# Nanobody design against a TusE/DsrC/DsvC family sulfur relay protein

The target is a gammaproteobacterial sulfur relay protein of the TusE/DsrC/DsvC family, or possibly one domain of it.

Target sequence: MMTQTTSGKMQTNPYAIYNLAVCVDGREILTDQEGYIQDMDDWSEGFSKALAEREGLQLNEEHWEVIRYIRHYHEEHRVQAPVRDMIRHFSKAWGKERGNNRYLHEIFPKGGPQKQGNRLAGIRKTKGEH

Starting nanobody, numbered sequentially along the chain: EVQLVESGGGTVQPGGSLRLSCEVSGTGFTIVARGWDRQAPGKQRELVATIDVFGKANYADSVKGRFAISRDKDKNTVYLEMNNLKPEDTAVYYCDVLAVYYPDDDERKSWGQGTQVTVSS

In silico complex, binder last:
Amino acid sequence: MMTQTTSGKMQTNPYAIYNLAVCVDGREILTDQEGYIQDMDDWSEGFSKALAEREGLQLNEEHWEVIRYIRHYHEEHRVQAPVRDMIRHFSKAWGKERGNNRYLHEIFPKGGPQKQGNRLAGIRKTKGEH
Amino acid sequence: EVQLVESGGGTVQPGGSLRLSCEVSGTGFTIVARGWDRQAPGKQRELVATIDVFGKANYADSVKGRFAISRDKDKNTVYLEMNNLKPEDTAVYYCDVLAVYYPDDDERKSWGQGTQVTVSS
Repeated sequence: MMTQTTSGKMQTNPYAIYNLAVCVDGREILTDQEGYIQDMDDWSEGFSKALAEREGLQLNEEHWEVIRYIRHYHEEHRVQAPVRDMIRHFSKAWGKERGNNRYLHEIFPKGGPQKQGNRLAGIRKTKGEH
Repeated sequence: EVQLVESGGGTVQPGGSLRLSCEVSGTGFTIVARGWDRQAPGKQRELVATIDVFGKANYADSVKGRFAISRDKDKNTVYLEMNNLKPEDTAVYYCDVLAVYYPDDDERKSWGQGTQVTVSS
């Protein structure tokens, strides 16, 4: 823990630590190197905002609707929301012009709803390494 | 579940104005459209105004040019500005929301408790 010194100089954290965490209201929320949350109970809307800002994405109403869908899906089913289920839902809510895979990738440009969407929604990375 | 809370009703003289508000909250759905209905004593409930997620508004002929629907995305609030009020506008006004609910993707319309608007001379 950094304590106050008589010289008035503060030690800064290495940038490598920031790549494994997202700062939310002065607390570091642990992630992997890609930004996937380590403990899903640490998620908040502040986490989504902070991670989106780091990824260069300005969250709007459509982003939040998808984030909420993904989180609710995981709460109910204990698995990540399949893209097909997202498309079915949002095609009904937004119409076919916006409720489709292409549009979802346009609003989530860093890996689509399955990657960027799940990172922002605070869903742990799927263990599909193999 | 969608939860809707209306406010801003009251009594006003003819020609007066009121602004109704509706806070929308809850989880498990995606909103398709927001609106206002009204029901006068002894009459059927009628649609007054709607606004979709893209900002397109529609109005009943009886209120065009006098009423304006809008929303505040930051507060998830929908408004109805009512100007040049007439005695025939006296009714209970209900906020409504059309939403698609997960996981079944059912489209359902929900209403609030209503707020009384009385226009009396």

All structures and binding effects described here are computed, not measured.

## 1. Positions 30, 34 and 99

When the binder's threonine 30 to serine and arginine 34 to methionine (CDR1) are applied with alanine 99 to valine (CDR3), contact with the target is predicted to weaken.

In the starting design, which is the first template, Thr30 packs against the target's Glu65, His89, Phe90 and Ala93 and hydrogen-bonds to His89. Serine keeps the His89 contacts and hydrogen-bonds to Glu65, but loses Phe90 and Ala93. Neutral Met34 cannot replace the salt bridge from Arg34 to the target's Glu61, and position 99 makes no steady contact in either form. The binder's Phe54 gains the target's Glu62, but the lost packing and charge pair probably matter more. The template stays.

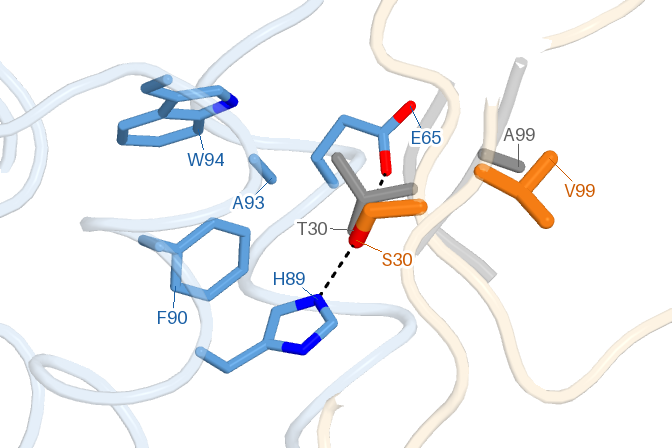
Threonine 30 to serine and alanine 99 to valine near the target's Glu65, His89, Phe90 and Ala93, with old side chains gray, new ones orange and target residues blue. Each close-up shows one of several predicted models, with close polar atoms joined by dashes; the text counts only contacts that most of the models share.

## 2. Positions 34, 99 and 101

In silico, arginine 34 to methionine in CDR1, with alanine 99 to threonine and tyrosine 101 to proline in CDR3, should lower affinity sharply.

The mutant has no reliable bound pose. Of the original residues, only Arg34 holds a steady contact, its salt bridge to the target's Glu61. Mutant 1 still docks with Met34, so the CDR3 changes may contribute, perhaps because proline restricts the loop's backbone.

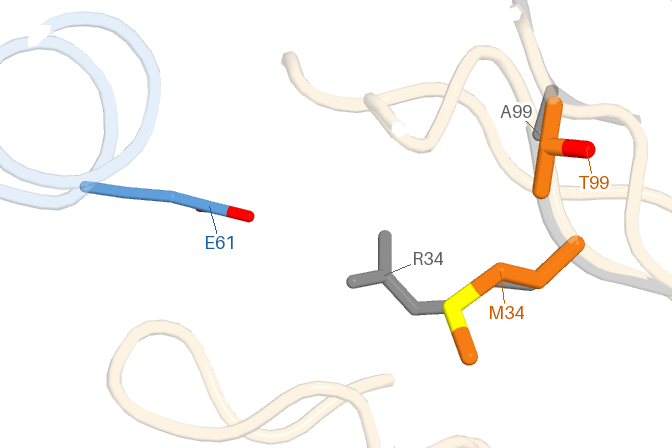
Arginine 34 to methionine and alanine 99 to threonine, overlaid on the template's pose with the target's Glu61.

## 3. Position 30

Following threonine 30 to serine alone in CDR1, the modelled complex is far less stable.

No dependable pose emerges. Serine keeps the hydroxyl but lacks the methyl group that likely helps threonine pack against the target's Phe90 and Ala93. Yet mutant 1 carries the same serine and fares less badly, so its cost appears to depend on the surrounding sequence.

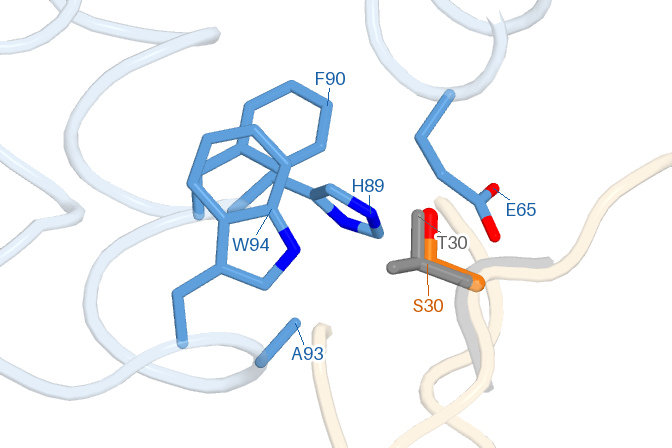
Threonine 30 to serine, overlaid on the template's pose with the target's Glu65, His89, Phe90 and Ala93.

## 4. Position 102

When tyrosine 102 to arginine is applied in CDR3, predicted contact with the target weakens greatly.

The template's Tyr102 rests against the target's Tyr69, His72 and His89, all aromatic residues on helices. Arginine replaces a flat ring with a flexible, positively charged chain, plausibly a poor match for this patch. The mutant cannot be placed with confidence.

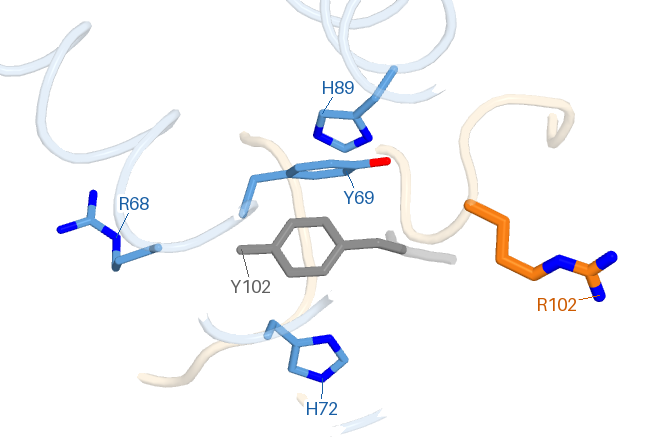
Tyrosine 102 to arginine, overlaid on the template's pose with the target's Arg68, Tyr69, His72 and His89.

## 5. Position 102

In silico, tyrosine 102 to glycine should reduce affinity substantially.

Glycine offers no side chain to the target's Tyr69, His72 and His89 and may also loosen CDR3. The binding mode becomes uncertain even without an added charge, which suggests that the tyrosine itself supplies something important.

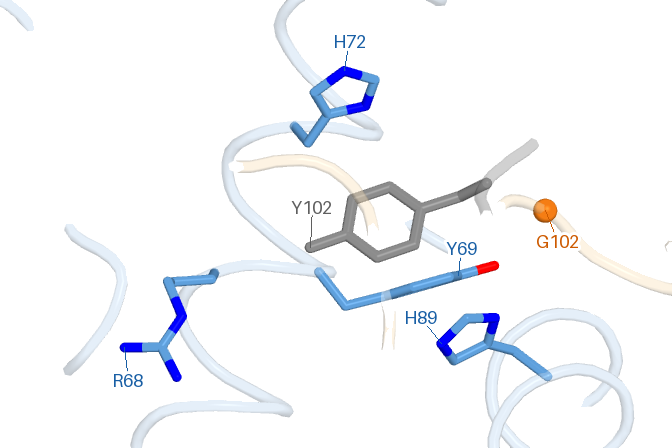
Tyrosine 102 to glycine, overlaid on the template's pose with the target's Tyr69, His72 and His89.

## 6. Positions 28, 29 and 32

Following glycine 28 to tyrosine, phenylalanine 29 to serine and valine 32 to alanine, all in CDR1, the complex is predicted to be much less stable.

In the template, Gly28 grazes the target's His72, Phe29 brushes its Glu65, and Val32 packs against its Ala93. The mutant finds no convincing pose. Adding one ring, removing another and trimming the valine could reshape the whole loop, and no single change can be blamed.

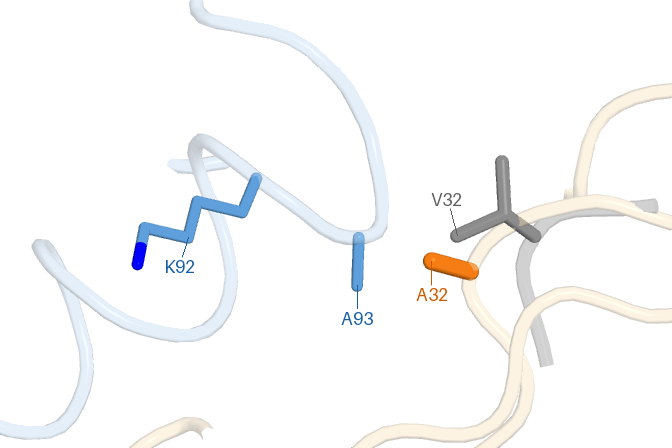
Valine 32 to alanine, with the target's Lys92 and Ala93.

## 7. Position 28

When glycine 28 to valine is applied alone in CDR1, modelled contact with the target weakens severely.

The bound arrangement is no longer well defined, which the glycine's faint contact with the target's His72 does not explain. The loop may need a backbone shape that favors glycine, or may lack room for a side chain. Either would also fit the tyrosine in mutant 6.

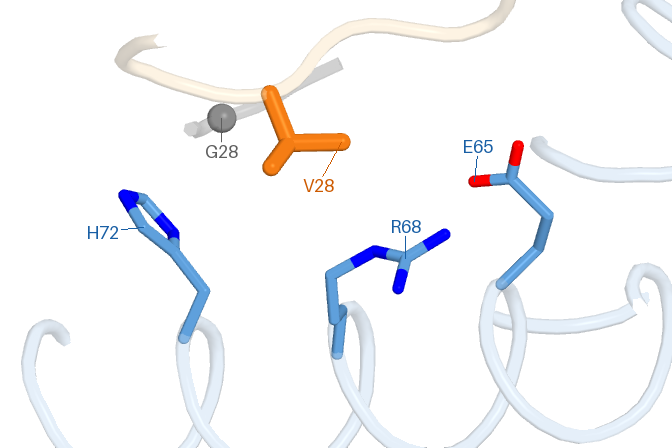
Glycine 28 to valine, overlaid on the template's pose with the target's Glu65, Arg68 and His72.

## 8. Positions 100, 102 and 105

In silico, valine 100 to alanine, tyrosine 102 to phenylalanine and aspartate 105 to glutamate, all in CDR3, should cut affinity heavily.

Each change is chemically modest, but each alters a residue lying against the target's His89. Val100 also packs on the target's Lys92 and Ala93. Asp105 forms a salt bridge with the target's Arg88, hydrogen-bonds to His89, and meets Lys92 through packing and a backbone hydrogen bond. Glutamate keeps the charge but extends its reach, while alanine and phenylalanine remove atoms. No trustworthy pose remains, suggesting that this loop needs a precise fit.

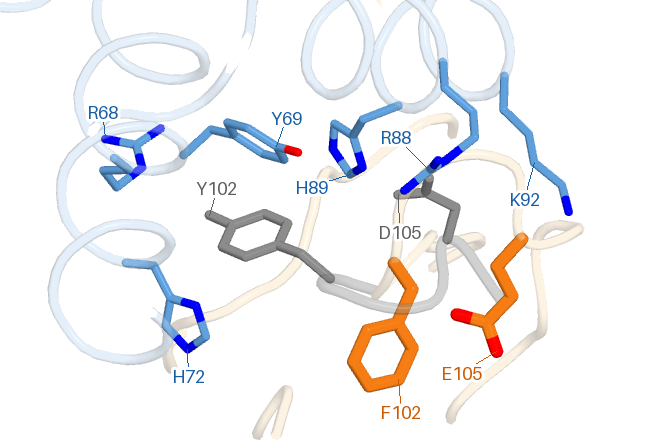
Tyrosine 102 to phenylalanine and aspartate 105 to glutamate, overlaid on the template's pose with the target's Tyr69, His72, Arg88, His89 and Lys92.

## 9. Position 107

Following glutamate 107 to tyrosine in CDR3, the computed complex is far less stable.

Glu107 only skims the target's Lys92, whereas tyrosine packs against it and hydrogen-bonds to its backbone. However, the binder shifts on the target. The local gain may come at the expense of the overall fit, and the change also removes a negative charge near a lysine. The starting design remains the template.

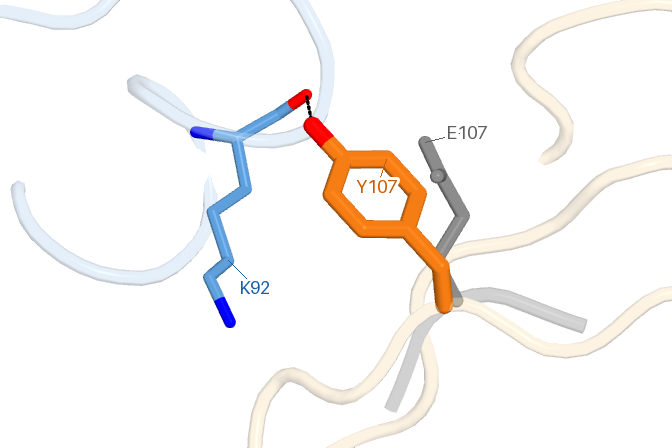
Glutamate 107 to tyrosine, with the target's Lys92.

## 10. Positions 30, 33 and 53

When threonine 30 to serine and alanine 33 to asparagine (CDR1) are applied with valine 53 to lysine (CDR2), contact with the target is predicted to strengthen greatly.

Val53 has no steady contact, but the longer, positive Lys53 packs against the target's Glu61 and forms a salt bridge with its Glu65. The binder's Ile31 also gains a backbone hydrogen bond to Glu65. Ser30 keeps its packing on the target's Glu65 and His89 and its hydrogen bond to His89, while giving up Phe90 and Ala93. Position 33 has no lasting contact before or after.

Lysine is the likeliest source of the gain, since it complements an acidic patch and Ser30 alone fares poorly in the starting design, but no mutant isolates it. All three changes enter the new template.

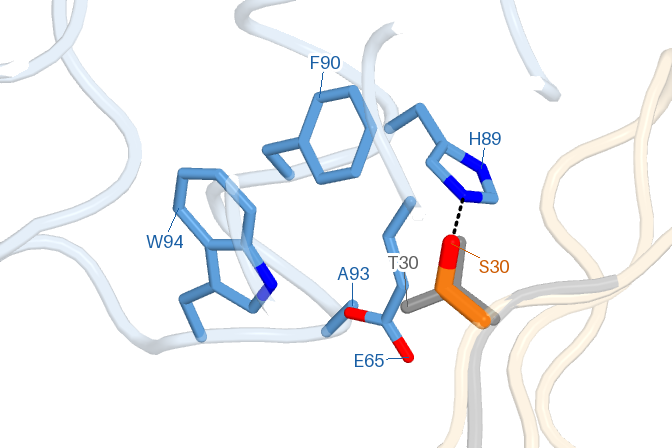
Threonine 30 to serine, with the target's Glu65, His89, Phe90, Ala93 and Trp94.

## 11. Position 57

In silico, alanine 57 to isoleucine in CDR2 should raise affinity for the target.

Neither residue touches the target steadily, but the binder's nearby Phe54 now packs against the target's Trp94. The effect is probably indirect, with the larger, branched side chain supporting CDR2 in a shape that brings the two rings together. Ile57 joins the template.

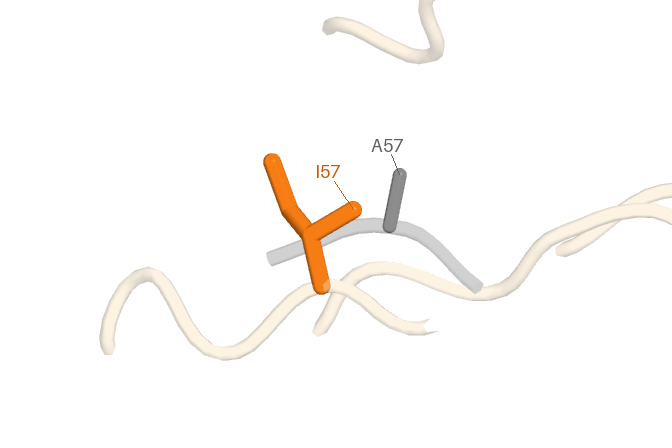
Alanine 57 to isoleucine, with no target residue close enough to be drawn.

## 12. Position 102

Following tyrosine 102 to glutamate in CDR3, the complex is expected to be much less stable.

Even with the new CDR2 contacts in the template, this mutant has no reliable pose. A carboxylate is costly to withdraw from water and is unlikely to replace a ring against the target's Tyr69, His72 and His89.

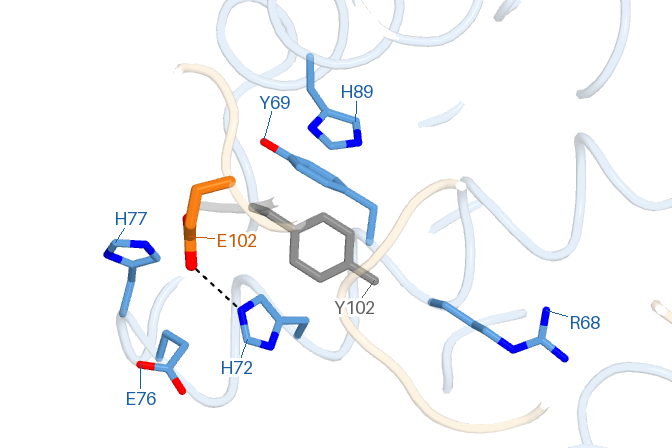
Tyrosine 102 to glutamate, overlaid on the template's pose with the target's Tyr69, His72, Glu76, His77 and His89.

## 13. Position 102

When tyrosine 102 to aspartate is applied, predicted contact with the target falls off steeply.

Aspartate offers the same charge with less reach toward the target's aromatic patch, and the docking is again unresolved. Since positive, negative and absent side chains all fare poorly, losing the tyrosine is a simpler explanation than any particular charge.

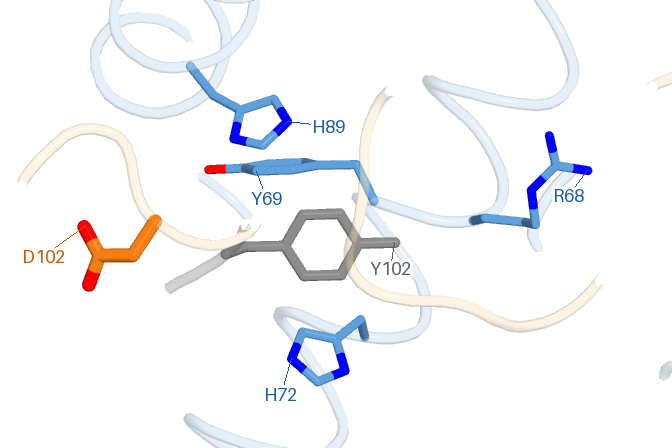
Tyrosine 102 to aspartate, overlaid on the template's pose with the target's Tyr69, His72 and His89.

## 14. Positions 30, 102 and 104

In silico, serine 30 to asparagine in CDR1, with tyrosine 102 to threonine and aspartate 104 to glutamine in CDR3, should lower affinity drastically.

The mutant settles into no clear pose. Asparagine is bulkier than the serine that fits against the target's Glu65 and His89, while Asp104 has no steady contact to lose. Threonine retains a hydroxyl at 102 but no ring. Given the earlier changes there, that could be enough, although the three effects cannot be separated.

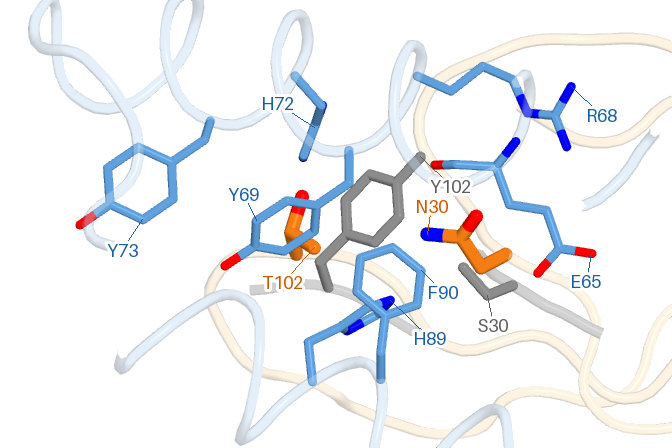
Tyrosine 102 to threonine and serine 30 to asparagine, overlaid on the template's pose with the target's Glu65, Tyr69, His72 and His89.

## 15. Positions 31, 54 and 100

Following isoleucine 31 to leucine (CDR1), phenylalanine 54 to valine (CDR2) and valine 100 to leucine (CDR3), the modelled complex is far less stable.

Leu100 preserves the packing on the target's His89, Lys92 and Ala93. Leu31, however, loses the backbone hydrogen bond to the target's Glu65 and only grazes Ala93. Phe54 lies against the target's Glu62, Trp94 and Arg98, whereas the smaller valine merely brushes Trp94.

The binder's Lys53 picks up the target's Ala93, Gly95 and Lys92 backbone, but Ser30 loses Glu65, Val32 loses Ala93, and Arg34 loses its salt bridge to Glu61. The pattern suggests that CDR1 and CDR2 seat differently, though the responsible change is not isolated.

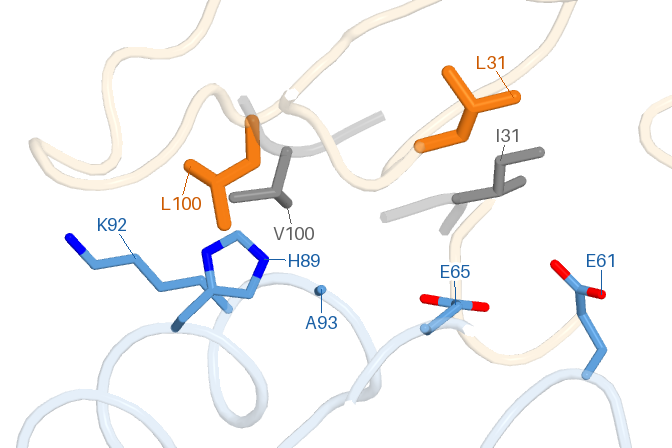
Valine 100 to leucine and isoleucine 31 to leucine, with the target's Glu61, Glu65, His89, Lys92 and Ala93.

## 16. Position 102

When tyrosine 102 to phenylalanine is applied alone in CDR3, contact with the target is predicted to weaken greatly.

The ring still packs against the target's Tyr69, His72 and His89, and the only contact lost is between the binder's Ser30 and the target's Glu65. These contacts do not explain so large a drop. The hydroxyl appears to matter, although no specific hydrogen bond is identified for it. The template is unchanged.

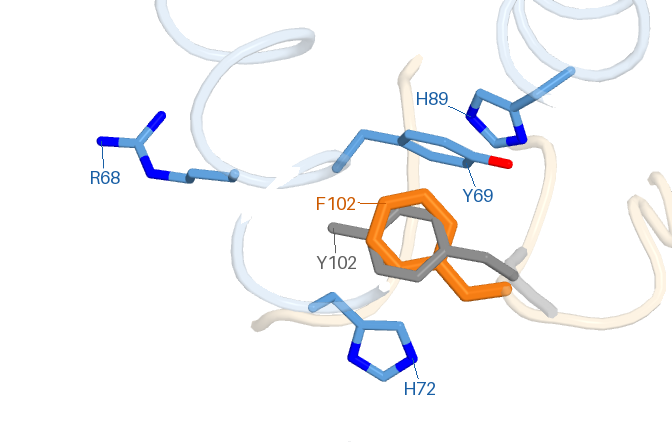
Tyrosine 102 to phenylalanine, with the target's Arg68, Tyr69, His72 and His89.

## Final design and what the predictions favor

The best design is mutant 11, which carries Ser30, Asn33, Lys53 and Ile57. It has a confidently modelled interface and is predicted to bind far better than the starting design.

Final sequence: EVQLVESGGGTVQPGGSLRLSCEVSGTGFSIVNRGWDRQAPGKQRELVATIDKFGKINYADSVKGRFAISRDKDKNTVYLEMNNLKPEDTAVYYCDVLAVYYPDDDERKSWGQGTQVTVSS

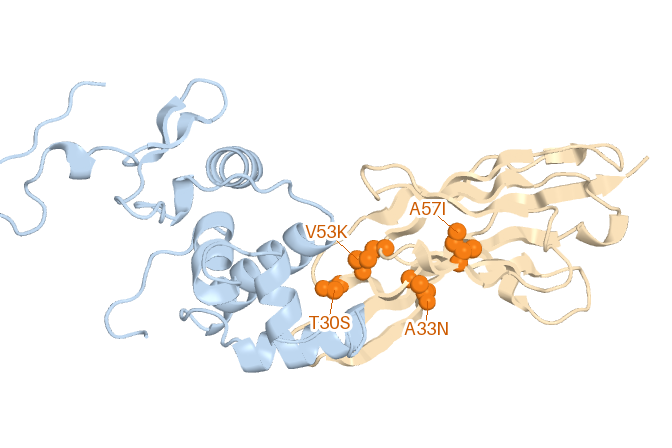
The whole final complex, with the target pale blue, the binder pale orange and side chains that differ from the start as orange spheres.

The predictions favor positive side chains facing the target's acidic helical patch. The binder's Arg34 and framework Arg71 pair with Glu61, and Lys53 pairs with Glu65 while packing against Glu61 and Trp94. Beside them, the broad ring of Phe54 covers the target's Glu62, Trp94 and loop residue Arg98, apparently helped from a distance by Ile57.

Around the target's His89, they favor tyrosine at binder position 102, a small hydroxyl-bearing residue at 30, and aspartate at 105 to reach the target's Arg88 and Lys92. Compact hydrophobic residues at 32 and 100 cover the target's Ala93, and the binder's Ile31 makes a backbone hydrogen bond to Glu65.

They argue against replacing the binder's Tyr102, even with phenylalanine, adding bulk at Gly28, or placing tyrosine at 107. Ser30 is supported only alongside Asn33 and Lys53. Changes at 34, 54, 100 and 105 appear only in unfavorable combinations, so keeping those residues is prudent, though their individual importance is less certain.